# Side-chain changes in a nanobody against a DinB-like protein

Our target was a DinB-like domain-containing protein from the Terrabacteria group.

Target sequence: MQVNWHAEVSAQLTWYWDHVFRPSLEGLTDEEYLWEPVGNCWTVRPAGNGAFRCDWSWPTPTPPPFTTIAWRLCHLGANVMGIRANQHFGDGALTIEGIRWPGRAKDAVDFVEQAYRDWTSGVAALDEAGLARRSGYYEGPFSDQPLATLVLHVNREVVHHAAGIAQLRELYRDRRTIIPPPRPH

Starting nanobody, numbered sequentially rather than by an antibody scheme: QVQLQESGGGLVQAGGSLRLSCAASGSLSSDSWMGWYRQAPGKQRELVAAISNTGTIVYANSVKGRFTISRDNAANTVYLQMNSLKPEDTAVYYCNVVLIISMDFSLHYWGQGTQVTVSS

Folding the sequences together gives this model.
Amino acid sequence: MQVNWHAEVSAQLTWYWDHVFRPSLEGLTDEEYLWEPVGNCWTVRPAGNGAFRCDWSWPTPTPPPFTTIAWRLCHLGANVMGIRANQHFGDGALTIEGIRWPGRAKDAVDFVEQAYRDWTSGVAALDEAGLARRSGYYEGPFSDQPLATLVLHVNREVVHHAAGIAQLRELYRDRRTIIPPPRPH
Amino acid sequence: QVQLQESGGGLVQAGGSLRLSCAASGSLSSDSWMGWYRQAPGKQRELVAAISNTGTIVYANSVKGRFTISRDNAANTVYLQMNSLKPEDTAVYYCNVVLIISMDFSLHYWGQGTQVTVSS
Repeated sequence: MQVNWHAEVSAQLTWYWDHVFRPSLEGLTDEEYLWEPVGNCWTVRPAGNGAFRCDWSWPTPTPPPFTTIAWRLCHLGANVMGIRANQHFGDGALTIEGIRWPGRAKDAVDFVEQAYRDWTSGVAALDEAGLARRSGYYEGPFSDQPLATLVLHVNREVVHHAAGIAQLRELYRDRRTIIPPPRPH
Repeated sequence: QVQLQESGGGLVQAGGSLRLSCAASGSLSSDSWMGWYRQAPGKQRELVAAISNTGTIVYANSVKGRFTISRDNAANTVYLQMNSLKPEDTAVYYCNVVLIISMDFSLHYWGQGTQVTVSS
């Protein structure tokens, strides 16, 4: 049996999205979307005039802050897929400064779905030669890696953050029964 | 907001050498890359060389053995020594800083570019 690696690599993401991740977002409310189970989270916050911002800093704090469902969805929609899709398959005009960060769960789901469609349609349009080409200067010091390496990286990042979101949703569901730590004397 | 000030560049005959330098504002004490990209007319901008704050180096295959990148972390300055220059090295050379926030979130800052012209 010959293996169609373009199809296998593409299906890893699309099967997971259709059967696991997208269904797992059903019923997401704004309260859950923004839920901060610990102090000092990175999340999405009001930024005035009805706008929102997503938390980040350079350097990243040590230890890294806890990230909310909001942060993870916005990270997937902007950094992992949206801006990359625009750079690799679009006009390259979309920048981090141009992102309209979603402050509500429904807008975040729409945001990440649009980024997913843009990314996956671009990948679907590639052939074997396209997957073998260099990823290019948008990927900085990794510019000389094959585009296939970037495709596999995006697959991993979506699975990683989707699993984190799923875990946060389970914790949120059971938040009133979370076992507190032992009291210090 | 990182600001970049480039120097170097100019006209040189094939086989000659040039040294580019670029100073960055602010401290680059954490996960960062400094480097050089080039763009010839009608072509896409391409990586020439990059060096991390820990000394990891990447070169484009077309420049290996001829170009050397180095970085002075205390001065927040990157250098590109270009030897054995060829007419195909003719391009605008851009200094670049990449701040690594996470595996999928980085910020790019670009210099104004400096022309390198290699005559045959």

Nothing here was measured; every structure and outcome was predicted by computation.

## 1. W33M

We began in the binder's CDR1, where Trp33 rested on target Pro141. Once W33M was introduced, the predicted interaction weakened sharply, and the starting design remained the running best. The mutant could not be placed reliably on the target. Prolines stack well on aromatic rings, and flexible methionine probably made a poor substitute.

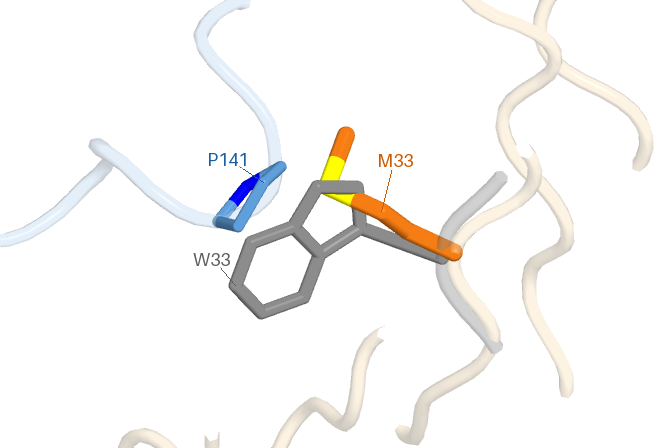
W33M laid onto the earlier pose near target Pro141, with the old side chain gray, the new one orange and the target blue. Dashes in these pictures mark polar contacts in a single prediction; the text counts only contacts that most of the models share.

## 2. D104E

In CDR3, Asp104 formed a salt bridge with target Arg84, hydrogen-bonded to His153, and lay against Val80 and the like-charged Glu157. The D104E mutant's predicted affinity was essentially maintained, and the change was not kept. Glutamate preserved those contacts, suggesting that the site had room for a longer acid.

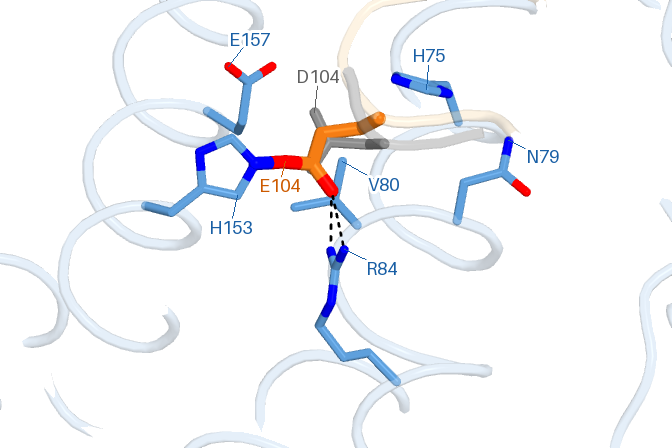
D104E among target His75, Asn79, Val80, Arg84, His153 and Glu157.

## 3. D104Q and F105N

This mutant neutralized the same aspartate and replaced its neighbor Phe105, which touched target Trp56, Asn79 and Ile96. Following both changes, the modelled complex showed severely impaired binding, and neither was retained. No dependable pose emerged. Losing the charge, the aromatic ring or both could have been responsible.

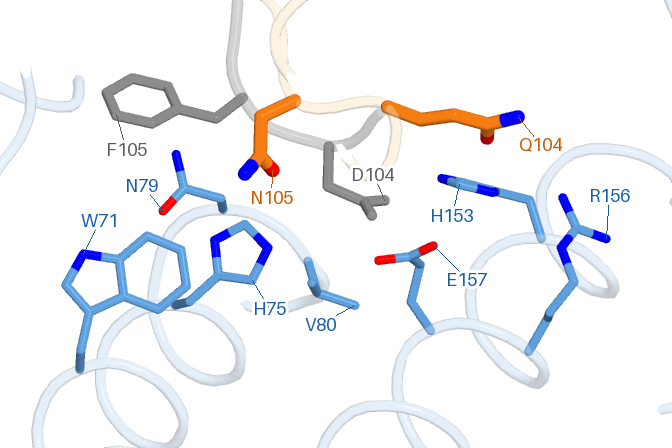
D104Q and F105N with target Trp71, His75, Asn79, Val80, His153, Arg156 and Glu157.

## 4. L99D and F105P

Here the binder's Phe105 became proline, while Leu99, a CDR3 residue lying on target Trp58, became aspartate. The computed effect on binding, judged against the running best, was a reduction, so the pair was dropped.

The binder shifted: Asp99 still met target Trp58, Pro105 touched target Phe142, and CDR1 residues Ser30 and Asp31 lost their contacts. Both changes removed hydrophobic surface, which plausibly loosened the fit.

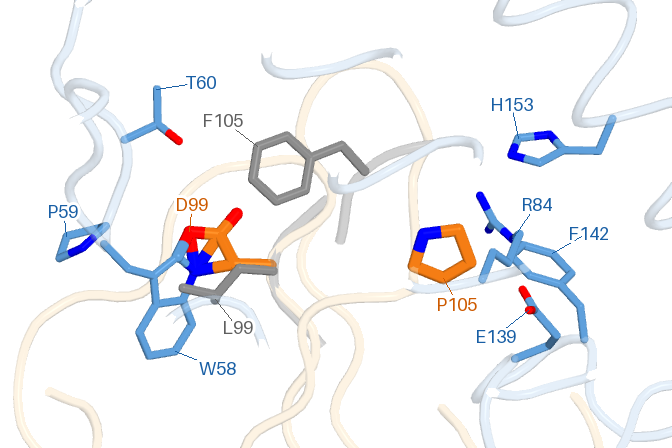
L99D and F105P, with the old binder laid onto the new pose, near target Trp58, Pro59, Thr60, Arg84, Glu139, Phe142 and His153.

## 5. D31Y and V58W

Asp31 in CDR1 made a backbone hydrogen bond to target Trp58, and the binder's own Val58, in CDR2, grazed target Pro141. When the mutant carrying D31Y and V58W was set against the running best, its predicted binding was far inferior, and it was discarded. Its placement was uncertain, so contacts offered no explanation, although either large ring might have crowded the interface.

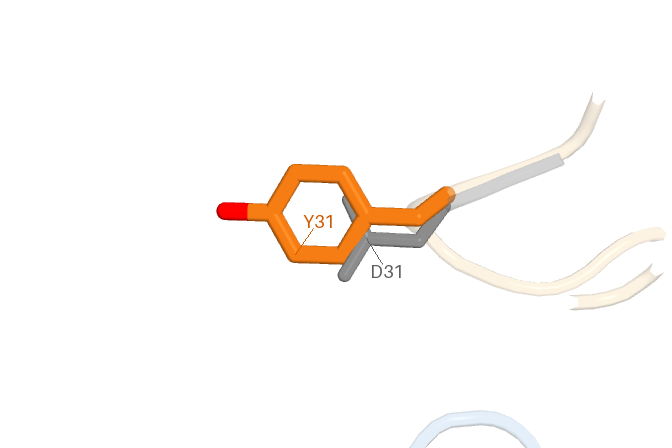
D31Y laid onto the earlier pose, with no target residue close enough to draw.

## 6. M103P

Back in CDR3, Met103 leaned on target His153. In terms of predicted binding, the M103P mutant was improved, and it became the running best.

Yet proline only brushed target Arg84 and His153, so contacts did not explain the gain. Because proline restricts the backbone, it may have held the loop in a suitable shape.

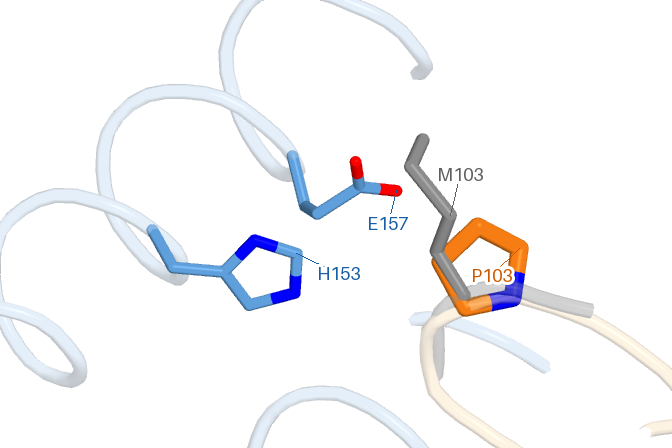
M103P beside target His153 and Glu157.

## 7. D31I

This time the binder's Asp31, with its backbone bond to target Trp58, was changed alone. Once D31I was introduced, the modelled interaction persisted almost unaltered, and the running best stood.

Isoleucine merely skimmed Trp58. Elsewhere, binder Ala50 gained contact with target Pro141, while binder Ser30 and Asp104 lost some packing. The aspartate side chain at position 31 therefore seemed dispensable.

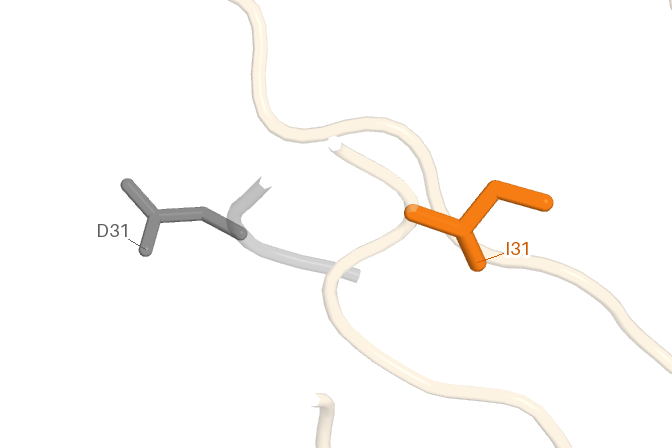
D31I, with the old binder laid onto the new pose and no target residue near enough to draw.

## 8. L28F and S102L

Leu28 in CDR1 scarcely reached target Trp58, and Ser102 in CDR3 made only glancing contact with target His75. With L28F and S102L together, predicted affinity increased, and both joined M103P in the running best.

Phe28 now lay against target Trp58, and Leu102 against target Trp71. The binder's Asp104 gained hydrogen bonds to target His75 and His161 while losing its packing against Asn79 and Val80. Covering the tryptophans with hydrophobic side chains probably helped, though we could not credit either change separately.

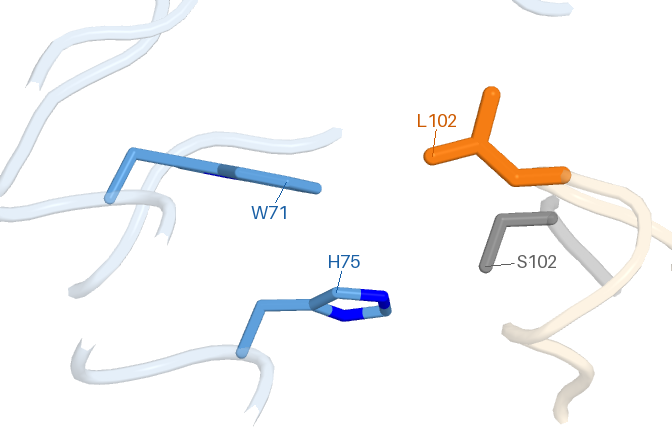
S102L with target Trp71 and His75.

## 9. S30M

Ser30 in CDR1 sat against target Trp58. Following S30M, the modelled complex showed practically unchanged binding, so serine stayed. Methionine also reached target Pro59, but that extra contact apparently added little.

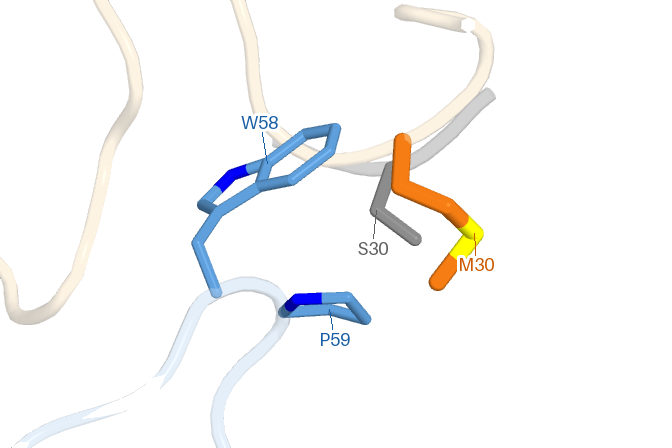
S30M beside target Trp58 and Pro59.

## 10. D104R and L107V

By now the binder's Asp104 hydrogen-bonded to target His75 and His161, close to Glu157. Further along CDR3, Leu107 touched target Trp56 and Ile96. The predicted effect of D104R with L107V was a large reduction in binding, and the running best was unchanged.

Arg104 did form a salt bridge with target Glu157, but it lost the histidine hydrogen bonds and approached the positive target Arg156. Val107 kept target Trp56 but lost Ile96. Either change could have hurt; pairing with one nearby charge was evidently not enough to compensate.

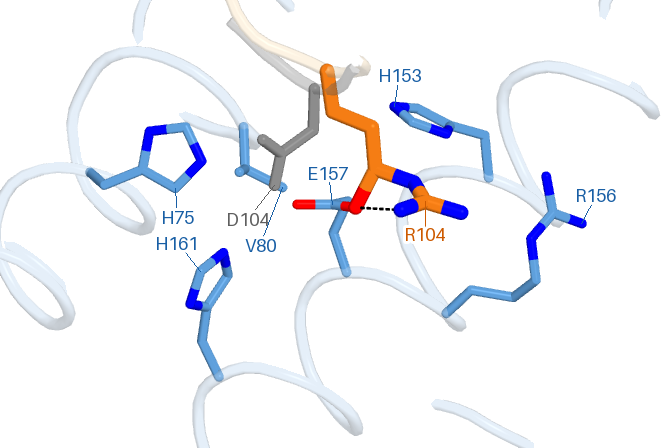
D104R among target His75, Val80, His153, Arg156, Glu157 and His161.

## 11. S30Y

The binder's Ser30, still on target Trp58, next became tyrosine. Set against the running best, the S30Y mutant was nearly indistinguishable in predicted binding and was not adopted. Like methionine, tyrosine added target Pro59, suggesting that this position accepted bulk without rewarding it.

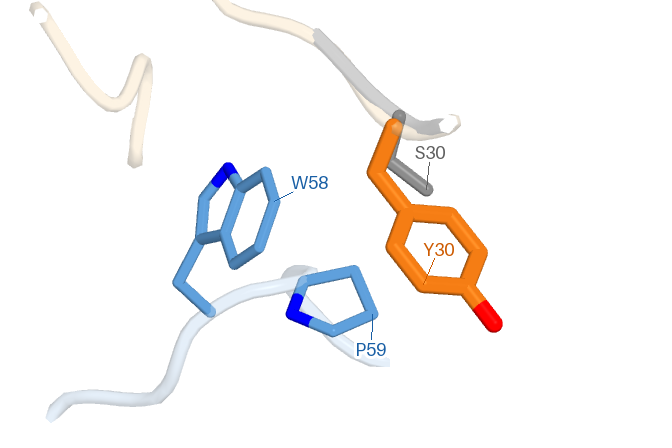
S30Y beside target Trp58 and Pro59.

## 12. I101D and L102D

In CDR3, Ile101 nestled among target Trp42, Trp56 and Trp58 and made a backbone hydrogen bond to Thr60, while Leu102 covered target Trp71. With both changed to aspartate, predicted binding was badly impaired, and the mutant was set aside. No convincing arrangement of the complex was found. Burying adjacent negative charges among tryptophans would probably cost hydration and return little.

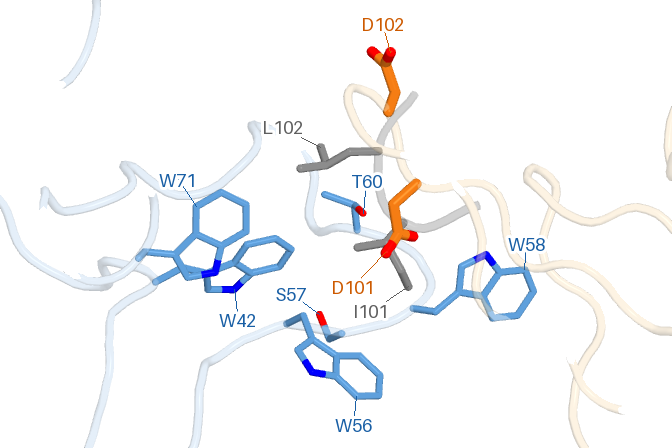
I101D and L102D laid onto the earlier pose, with target Trp42, Trp56, Ser57, Trp58, Thr60 and Trp71.

## 13. D31N and L107P

The binder's Asp31 made its backbone bond to target Trp58, and its Leu107 bridged target Trp56 and Ile96. Once D31N and L107P were introduced, the computed interaction weakened, and neither went forward.

Asn31 preserved the bond, but Pro107 had no lasting target contact. Binder Ile100 lost its backbone bond to target Trp58, although binder His108 gained a hydrogen bond to target Tyr138. Since position 31 had tolerated isoleucine, proline was the likelier cause, perhaps through distortion of CDR3.

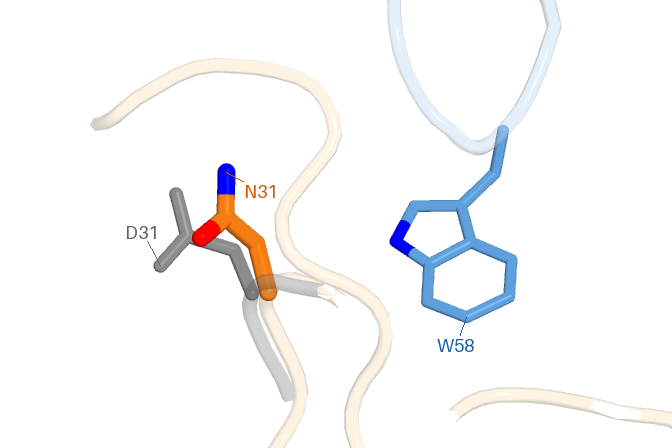
D31N next to target Trp58.

## 14. V98Y

Val98, at the start of CDR3, only just reached target Pro141. The V98Y mutant's predicted affinity increased, making it the running best.

Tyrosine extended along target Glu139, Gly140 and Pro141. Binder His108 bonded to the backbone of target Tyr138, and binder Ser32 met target Trp58, though Ile101 lost target Trp42. The broad ring likely covered a stretch of loop that valine was too short to fill.

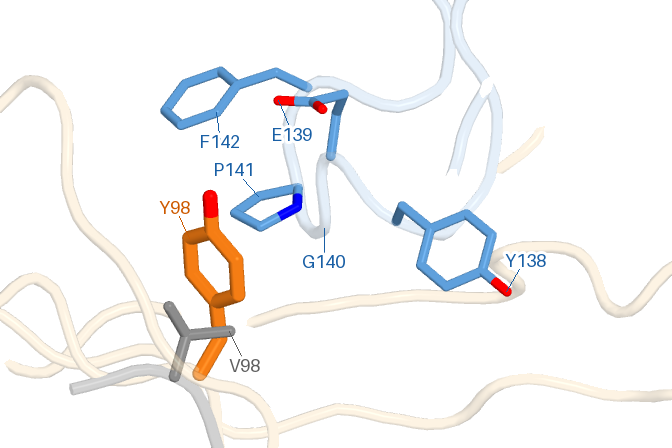
V98Y along target Tyr138, Glu139, Gly140, Pro141 and Phe142.

## 15. I101V

The binder's Ile101 now touched target Trp56 and Trp58 and retained its backbone bond to Thr60. Following I101V, the modelled complex showed much the same binding, and isoleucine stayed. Valine kept those contacts, although binder Leu107 lost target Ile96. A slightly smaller hydrophobic side chain apparently sufficed.

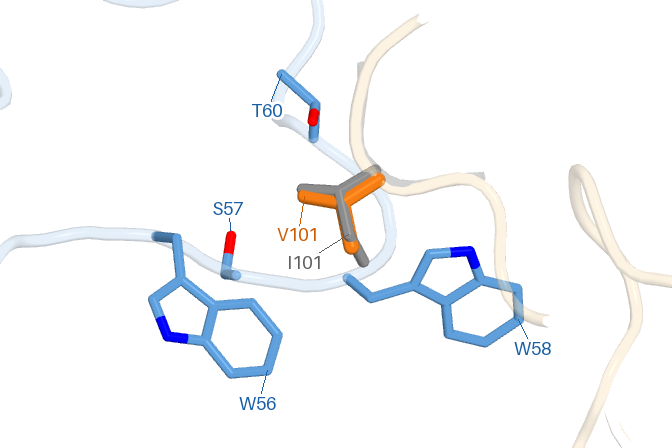
I101V with target Trp56, Ser57, Trp58 and Thr60.

## What the predictions favored

The best design overall carried L28F, V98Y, S102L and M103P. Its predicted binding was far better than the start's, and its interface was modelled with confidence.

Final sequence: QVQLQESGGGLVQAGGSLRLSCAASGSFSSDSWMGWYRQAPGKQRELVAAISNTGTIVYANSVKGRFTISRDNAANTVYLQMNSLKPEDTAVYYCNVYLIILPDFSLHYWGQGTQVTVSS

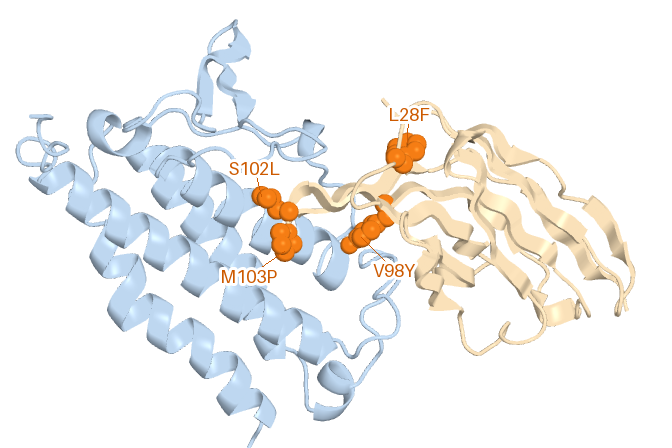
The final complex, with the target pale blue, the binder pale orange and the side chains that differ from the start as orange spheres.

So what did this target want? The predictions favored hydrophobic cover for its tryptophans: binder Phe28 and Leu99 on Trp58, Phe105 and Leu107 on Trp56, isoleucine or valine at 101 touching both, and Leu102 on Trp71. Along the target loop from Tyr137 to Pro141, they favored aromatic rings at binder positions 33 and 98, with framework Tyr37 and Trp110 alongside.

Within CDR3, they also favored proline at 103 and an acid at 104, facing the target's histidines. Binder positions 30 and 31 offered little when changed alone.

Methionine at binder position 33 was disfavored. The other warnings came from paired changes and were therefore less certain: avoid acids at 99, 101 and 102, glutamine or arginine at 104, losing the ring at 105, proline at 107, and large aromatics at 31 and 58 together.